Substitutions in a nanobody against a Saccharopolyspora acetyltransferase

The target, a GNAT family acetyltransferase from Saccharopolyspora: MTITIEPASPDSAPAQRLLQALHTEQIELYGHADPAEAVIAEFTPPHGVFLLAYFEKEPVGCGGIRTFARGVAEVRKMFVRPDQRGSGIGRRILADLEKFAADPELIGAKRIRLETGIRNTSAIGLYDSSGYAAIDSYVPGRTEVNVAREKQIG

The starting nanobody, numbered sequentially along the chain like the target: QVQLVESGGGSVQAGGSLRLSCAASGNVSILKFMGWFRQGPGKEREGVASIYLKYGITYYTDSVKGRFTISQDNAKNTIYLQMNSLKPEDTAMYFCAGMTIINPLPLKPELYDYWGRGTQVTVSS

In silico complex, binder last:
Amino acid sequence: MTITIEPASPDSAPAQRLLQALHTEQIELYGHADPAEAVIAEFTPPHGVFLLAYFEKEPVGCGGIRTFARGVAEVRKMFVRPDQRGSGIGRRILADLEKFAADPELIGAKRIRLETGIRNTSAIGLYDSSGYAAIDSYVPGRTEVNVAREKQIG
Amino acid sequence: QVQLVESGGGSVQAGGSLRLSCAASGNVSILKFMGWFRQGPGKEREGVASIYLKYGITYYTDSVKGRFTISQDNAKNTIYLQMNSLKPEDTAMYFCAGMTIINPLPLKPELYDYWGRGTQVTVSS
Repeated sequence: MTITIEPASPDSAPAQRLLQALHTEQIELYGHADPAEAVIAEFTPPHGVFLLAYFEKEPVGCGGIRTFARGVAEVRKMFVRPDQRGSGIGRRILADLEKFAADPELIGAKRIRLETGIRNTSAIGLYDSSGYAAIDSYVPGRTEVNVAREKQIG
Repeated sequence: QVQLVESGGGSVQAGGSLRLSCAASGNVSILKFMGWFRQGPGKEREGVASIYLKYGITYYTDSVKGRFTISQDNAKNTIYLQMNSLKPEDTAMYFCAGMTIINPLPLKPELYDYWGRGTQVTVSS
């Protein structure tokens, strides 16, 4: 009865299933979603890493970390299957992404940032309880639908 | 500085399986990625599968996804390619290679610094 988290390419079959589920959920809840496909190079060393979370052998969650700017990493594509929420999987994925973001062989980031939907109260709660602080929205055209968070890690 | 030695090639019928091994020796700590490449008759060498050794992150060309699995045994400085559901178009000389830089194009043969001599895989109909 174990959750395992491991790096994977975002174009792997389990990653694609989770990314498509994320995309579908965003459309259903918000009427808008980023493209389902992840840019492989963004989540390939040294630029970033993509993670899968498994319960037993079943993929139940994912998340990515990528280079945003010099010294700054960005969390993208956070998703946990609805039937697996509330058990801390998202927090475990985020903690591992922070470790990868700090790795000087990879991103070597001093700060991690993200945007999430303003109505996504569970994600906001996760980031706020993980030491992230509010910052101004930084994706053009999304200030009325997103909020942004940032954490110092080095 | 680094030597790569492939083994496990051979002939099988379509639908069969083979497992390739590549043992690295010498100054192996400089390797960041290792991978499998193949070259069929009259074709250019192409990436098949690659692994980022530090974190075990794997990459595959589209034509082998779901059929081939790259893995590593860090204690033996060895990578493997498990090839299942083999097709005649998989027939090629298979090469092991090592990359000493970290680059987001892990299936590009031009980025690999060390090469094995290759092992032949032949898949008959």

All structures and binding outcomes here are predictions, with no measurements behind them.

Problem. The nanobody's Tyr55, in CDR2, packs against the target's Phe100 and Leu106 and hydrogen-bonds to its Asp103. What follows from changing Tyr55 to Pro?

Solution. The result is a large predicted loss, with no reliable binding pose. Proline lacks tyrosine's reach and hydroxyl, and it constrains the backbone, so it probably cannot serve this partly hydrophobic, partly acidic patch. The starting sequence remains the working design.

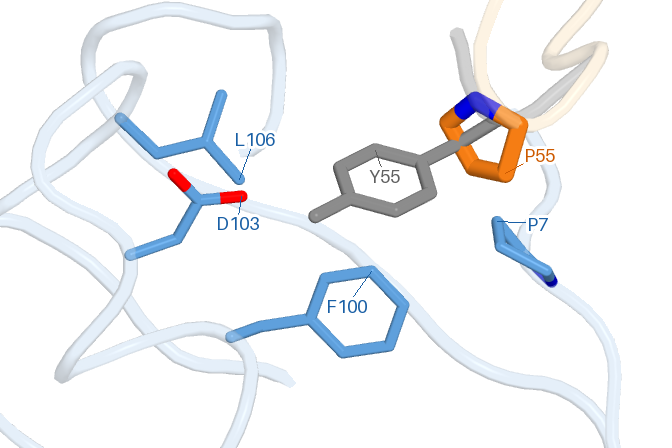
Tyr55 to Pro, overlaid on the earlier pose near the target's Phe100, Asp103 and Leu106, with the old side chain gray, the new one orange and target residues blue. Here and below, any dashes link polar atoms that lie close in one sampled model; a bond that most other predictions lack is treated as absent in the text.

Problem. A candidate combines Lys32 to Ile, Tyr55 to Ser and Pro104 to His. Besides Tyr55's contacts, this involves the salt bridge from Lys32 in CDR1 to the target's Glu105, and the packing of Pro104 in CDR3 against the target's Ala41, Thr44 and His47. How does it fare?

Solution. It suffers a large predicted loss and cannot be placed with confidence. A charge, an aromatic ring and a rigid loop residue go at once, and any of them could matter.

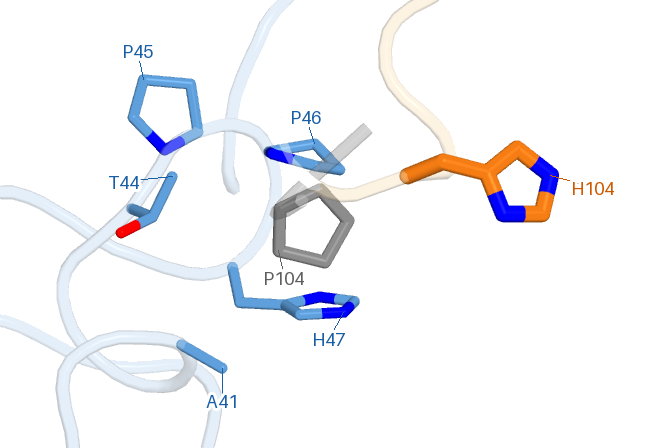
Pro104 to His, overlaid on the earlier pose near the target's Ala41, Thr44 and His47.

Problem. Tyr59 in CDR2 lies against the target's Ser9 and Thr44. What does Tyr59 to Asn do?

Solution. It gives a predicted loss and no dependable pose. Although the partners are polar, a short amide is probably a poor replacement for a broad ring that spans them.

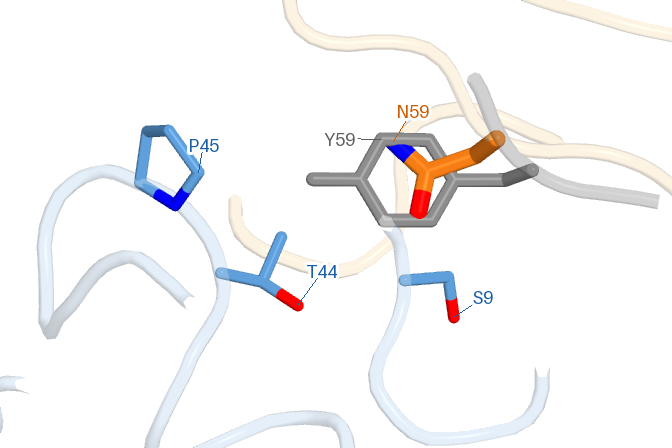
Tyr59 to Asn, with the target's Ser9, Thr44 and Pro45.

Problem. Ile102 in CDR3 packs against the target's Pro45, Pro46 and Glu105. What is the effect of Ile102 to Val?

Solution. This is a predicted gain, and the candidate becomes the working design. Valine keeps the same partners with one carbon fewer, perhaps fitting more easily. Nearby contacts shift both ways: Lys32 now also packs against the target's Glu105, while Lys54 loses its salt bridge to it.

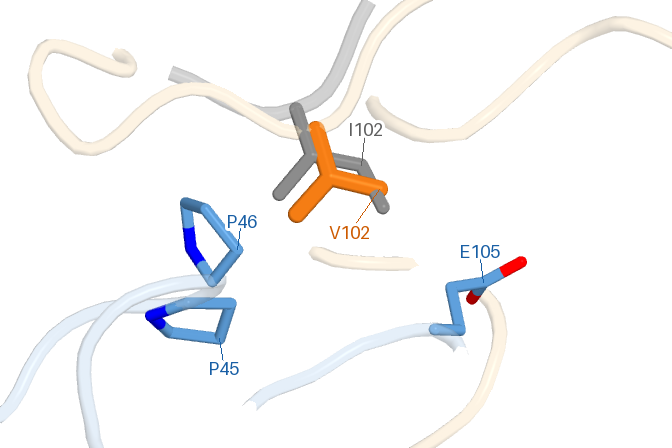
Ile102 to Val, with the target's Pro45, Pro46 and Glu105.

Problem. The nanobody's Leu105, in CDR3, has no lasting contact with the target. How does Leu105 to Tyr compare?

Solution. A predicted gain follows, and Tyr105 is carried forward. It reaches the target's Ala41, while the neighboring Pro104 picks up the target's Ala41 and Pro46. The longer ring probably extends the interface and helps seat the loop.

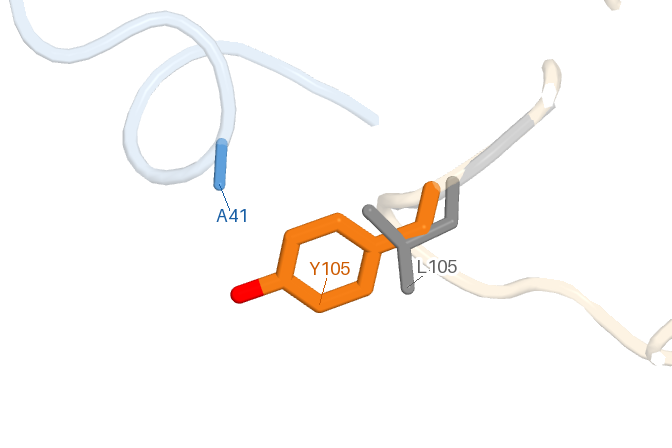
Leu105 to Tyr, with the target's Ala41.

Problem. Phe33 in CDR1 only grazes the target's Pro45. What happens with Phe33 to Trp?

Solution. The outcome is a predicted loss. Tryptophan does pack against the target's Thr44 and Pro45, but the nanobody's Lys32 and Tyr52 lose their polar bonds to the target's Glu105. In this setting, the larger ring may disturb more than it adds.

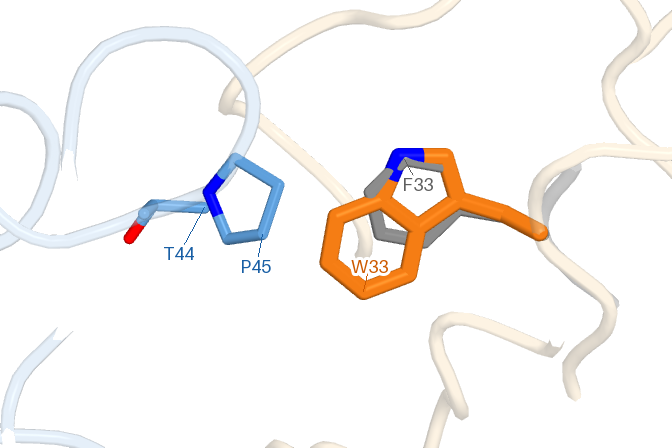
Phe33 to Trp, with the target's Thr44 and Pro45.

Problem. In CDR3, Val102 packs against the target's Pro45, Pro46 and Glu105, Asn103 brushes its Thr44, Pro45 and Pro46, and Pro106 rests on its Thr44. What comes of Val102 to Tyr, Asn103 to Val and Pro106 to Arg together?

Solution. They bring a large predicted loss, and no credible pose emerges. Crowding at position 102 or a looser loop without Pro106 could contribute, but the effects cannot be separated.

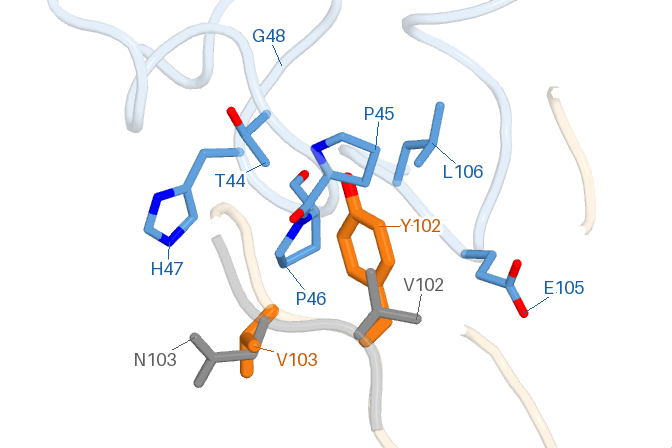
Val102 to Tyr and Asn103 to Val, overlaid on the earlier pose near the target's Thr44, Pro45, Pro46 and Glu105.

Problem. With Val102 still against the target's Pro45, Pro46 and Glu105, what does Val102 to Asn do alone?

Solution. It produces a predicted loss. Asparagine keeps the target's Pro46 and hydrogen-bonds to the backbone of its Glu105, but leaves its Pro45. Lys32 and Tyr52 again lose their bonds to that glutamate. The new hydrogen bond apparently does not compensate in this background.

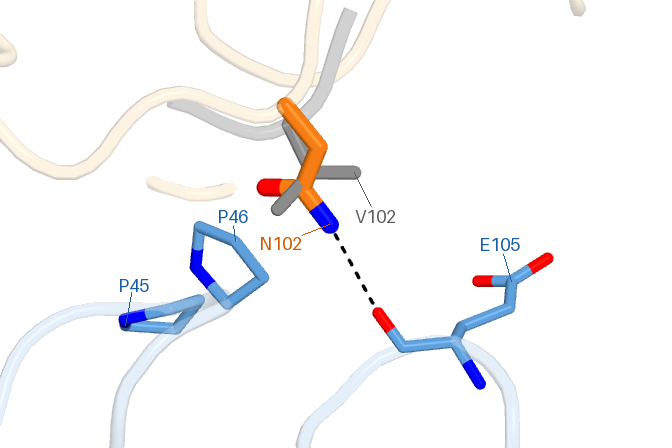
Val102 to Asn, with the target's Pro45, Pro46 and Glu105.

Problem. A candidate carries Val102 to Ile, Asn103 to Asp and Tyr105 to Leu. Val102 and Asn103 lie by the target's Pro45 and Pro46, and Tyr105 touches its Ala41. Where does this leave the design?

Solution. It ends with a large predicted loss. Ile102 keeps valine's partners and the new aspartate skims the target's prolines, but Leu105 loses the target's Ala41, and the nanobody's Pro104 and Pro106 shed contacts. Undoing both earlier gains probably accounts for some of the loss; the aspartate's share is unknown.

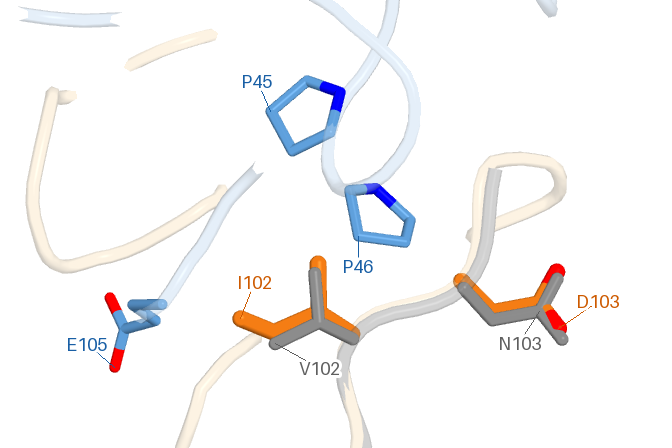
Val102 to Ile and Asn103 to Asp, with the target's Pro45, Pro46 and Glu105.

Problem. Tyr52 in CDR2 packs against the target's Pro45 and Leu106 and hydrogen-bonds to its Glu105. Tyr105 and Pro106 touch the target's Ala41 and Thr44, respectively. What results from Tyr52 to Leu, Tyr105 to Gly and Pro106 to Asp?

Solution. The predicted loss is large, with no trustworthy pose. Removing both rings while making CDR3 more flexible plausibly costs packing and shape, though no single substitution can be blamed.

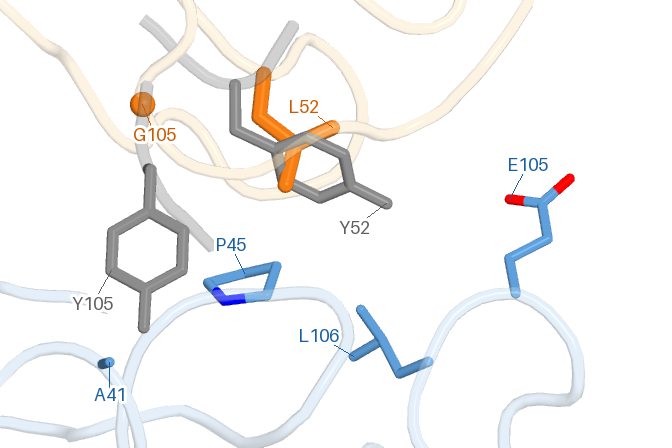
Tyr52 to Leu and Tyr105 to Gly, with the target's Ala41, Pro45, Glu105 and Leu106.

Problem. Given Tyr52's contacts with the target's Pro45, Leu106 and Glu105, how does Tyr52 to Lys fare?

Solution. This too is a large predicted loss without a reliable pose. Lysine could in principle pair with the glutamate, but a flexible, charged chain probably cannot replace a ring against proline and leucine.

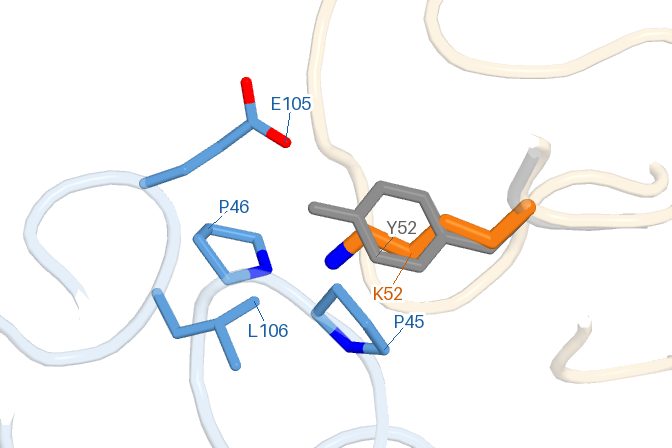
Tyr52 to Lys, overlaid on the earlier pose near the target's Pro45, Glu105 and Leu106.

Problem. The nanobody's Asn103 only brushes the target's Thr44, Pro45 and Pro46. What does Asn103 to Gln change?

Solution. Predicted binding is essentially unchanged, and the working design keeps Asn103. Glutamine also just skims the target's prolines, so a slightly longer neutral amide seems to matter little at this edge.

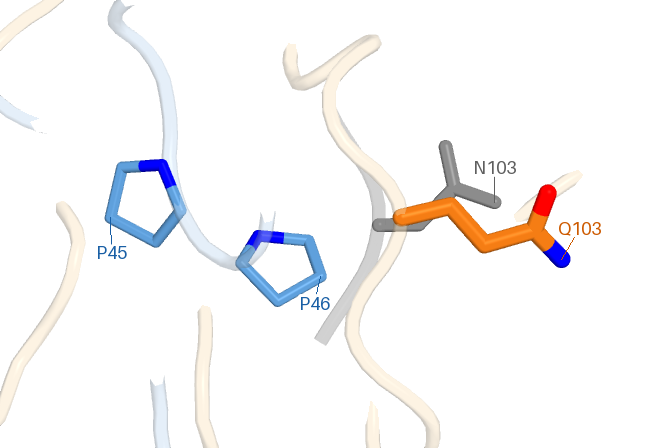
Asn103 to Gln, with the target's Pro45 and Pro46.

Problem. In CDR2, Lys54 forms a salt bridge with the target's Asp103, and Thr58 grazes its Ser9. Pro104 packs against the target's Ala41, Thr44, Pro46 and His47. What follows from Lys54 to Arg, Thr58 to Tyr and Pro104 to Ile?

Solution. The candidate shows a large predicted loss and has no convincing pose. Arginine preserves the charge, and the well-packed Pro104 is a plausible suspect, but this combination cannot establish the cause.

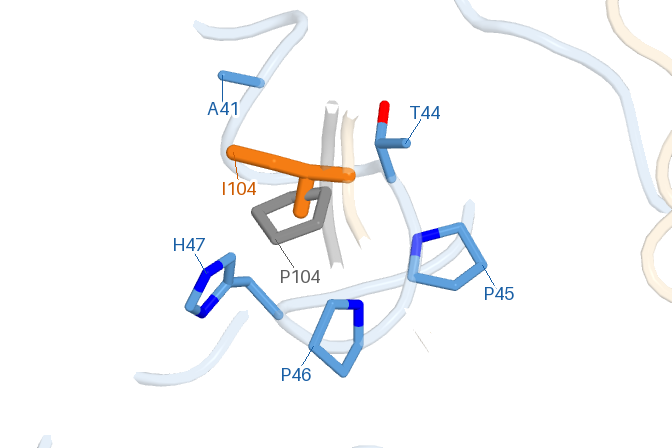
Pro104 to Ile, with the target's Ala41, Thr44, Pro46 and His47.

Problem. Phe33 and Asn103 lightly touch the target around Pro45, and Val102 packs against its Pro45, Pro46 and Glu105. What happens when Phe33 to Trp, Val102 to Asn and Asn103 to Gln come together?

Solution. Together they give a predicted gain and enter the working design, although separately they gave two losses and no change. Trp33 packs against the target's Thr44 and Pro45, Asn102 against its Pro46, and Gln103 remains peripheral.

Tyr52 loses its hydrogen bond to the target's Glu105, but Lys32 keeps its salt bridge to that residue, which it lost with either Trp33 or Asn102 alone, and Lys54 forms one too. Perhaps tryptophan covers the target's Pro45 as position 102 withdraws from it. The credit belongs to the combination.

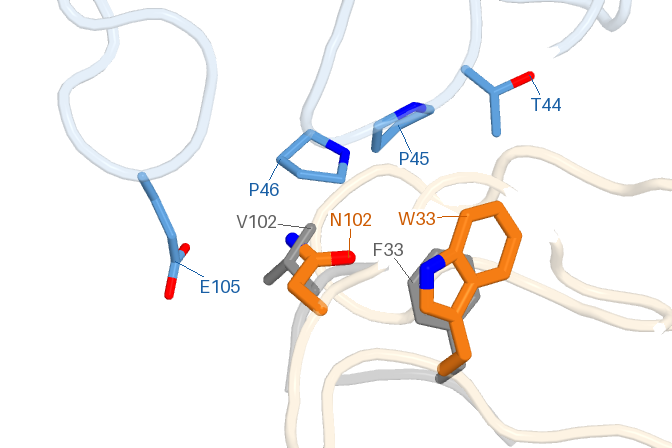
Val102 to Asn and Phe33 to Trp, with the target's Thr44, Pro45, Pro46 and Glu105.

Problem. Tyr52 now packs against the target's Pro45 and Leu106 without its hydrogen bond. What is the effect of Tyr52 to Pro?

Solution. It is a predicted loss. Pro52 makes no persistent contact, and Lys32 loses its salt bridge to the target's Glu105. Tyr55 picks up the target's Pro45, apparently without making up for the missing ring.

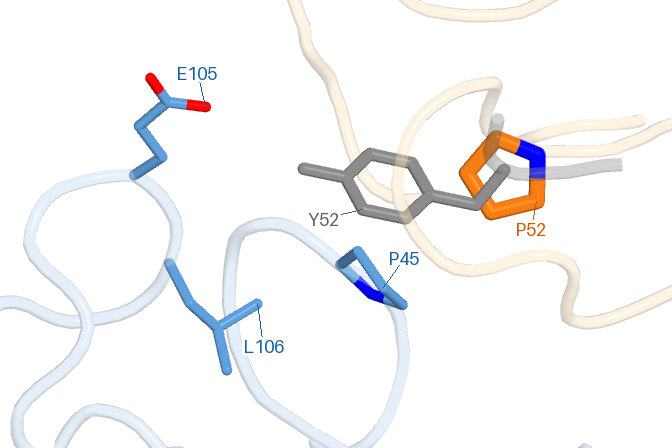
Tyr52 to Pro, with the target's Pro45, Glu105 and Leu106.

Problem. Thr58 makes only glancing contact with the target's Ser9. How does Thr58 to Pro compare?

Solution. There is no appreciable predicted change, and Thr58 stays. Proline grazes the same serine, suggesting that this side chain contributes little to the interface.

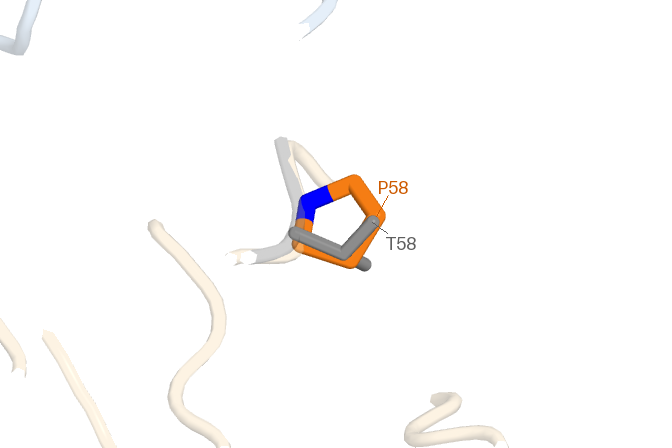
Thr58 to Pro, with no target residue close enough to be drawn.

Problem. Tyr52 still lies against the target's Pro45 and Leu106. What does Tyr52 to Leu do by itself?

Solution. It causes a large predicted loss. Leucine keeps the target's Pro45 but misses its Leu106, and Lys32's salt bridge disappears again. With lysine and proline also losing here, the position seems to need the ring's size and shape. The contacts do not explain why leucine fares worse than proline.

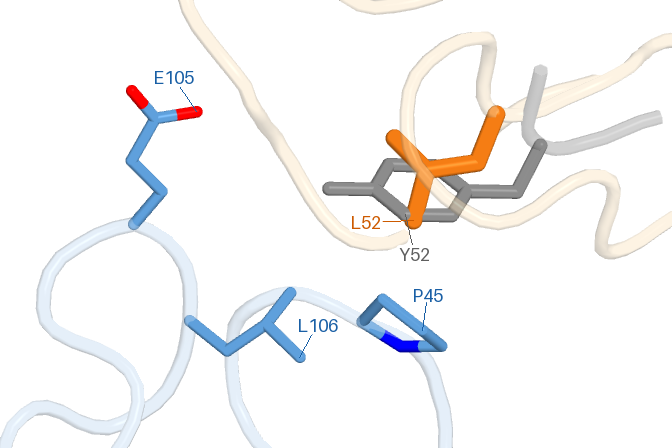
Tyr52 to Leu, with the target's Pro45, Glu105 and Leu106.

Problem. Lys32 pairs with the target's Glu105, and Ile57 in CDR2 packs against its Pro7, Ala8 and Pro45. Tyr59 covers the target's Ser9, Ile40 and Thr44, hydrogen-bonding to the threonine. What comes of Lys32 to Glu, Ile57 to Val and Tyr59 to Ile?

Solution. A large predicted loss results, with no secure pose. Glu32 would face a like charge, and the smaller side chains would cover less surface, but their separate costs are unknown.

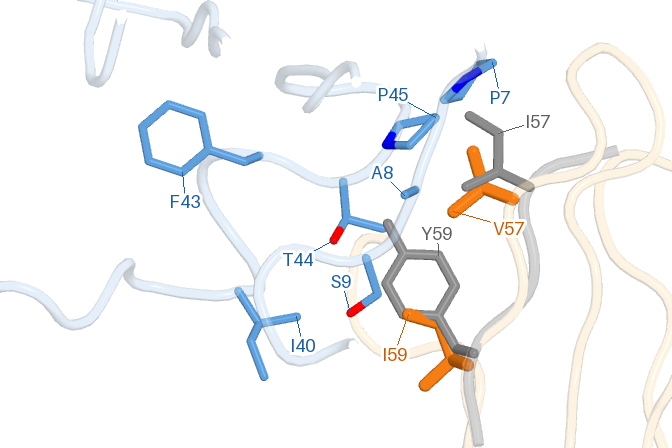
Ile57 to Val and Tyr59 to Ile, with the target's Pro7, Ala8, Ser9, Ile40, Thr44 and Pro45.

The best design overall carries Phe33 to Trp, Ile102 to Asn, Asn103 to Gln and Leu105 to Tyr. It shows a large predicted gain over the start, with moderate confidence in the modelled interface.

Its sequence: QVQLVESGGGSVQAGGSLRLSCAASGNVSILKWMGWFRQGPGKEREGVASIYLKYGITYYTDSVKGRFTISQDNAKNTIYLQMNSLKPEDTAMYFCAGMTINQPYPLKPELYDYWGRGTQVTVSS

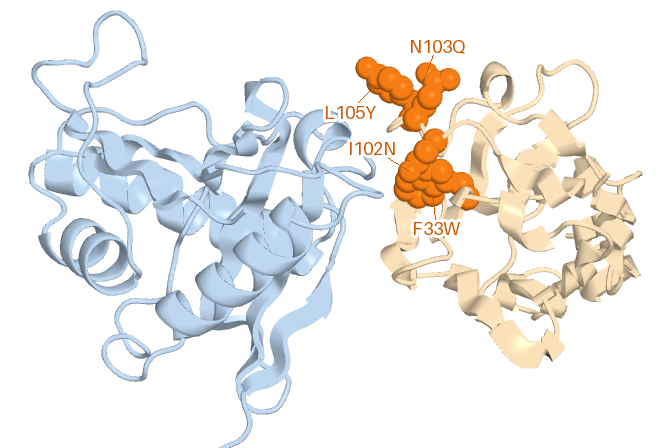
The final complex, with the target pale blue, the nanobody pale orange and side chains that differ from the start as orange spheres.

The predictions favor a binder that covers the target's Thr44, Pro45 and Pro46 and the hydrophobic surface nearby with rings. On the nanobody, that means tyrosine at 52, 55 and 59, plus tyrosine at 105 to reach the target's Ala41. Tryptophan at 33 and asparagine at 102 are favored together, alongside glutamine at 103; with Phe33, valine is preferred at 102.

The best model also keeps Lys32 and Lys54 facing the target's acidic patch of Asp103 and Glu105, and the framework's Lys65 paired with the target's Asp11. The nanobody's Ile57, Pro104 and Pro106 supply compact packing. None of these residues was substituted alone, so their individual importance is less certain. Thr58 tolerates proline, and Asn103 tolerates glutamine.

The predictions argue against replacing the CDR2 tyrosines with nonaromatic residues and against adding Trp33 or Asn102 alone. More tentatively, they discourage removing the CDR3 prolines or facing the target's Glu105 with a negative charge.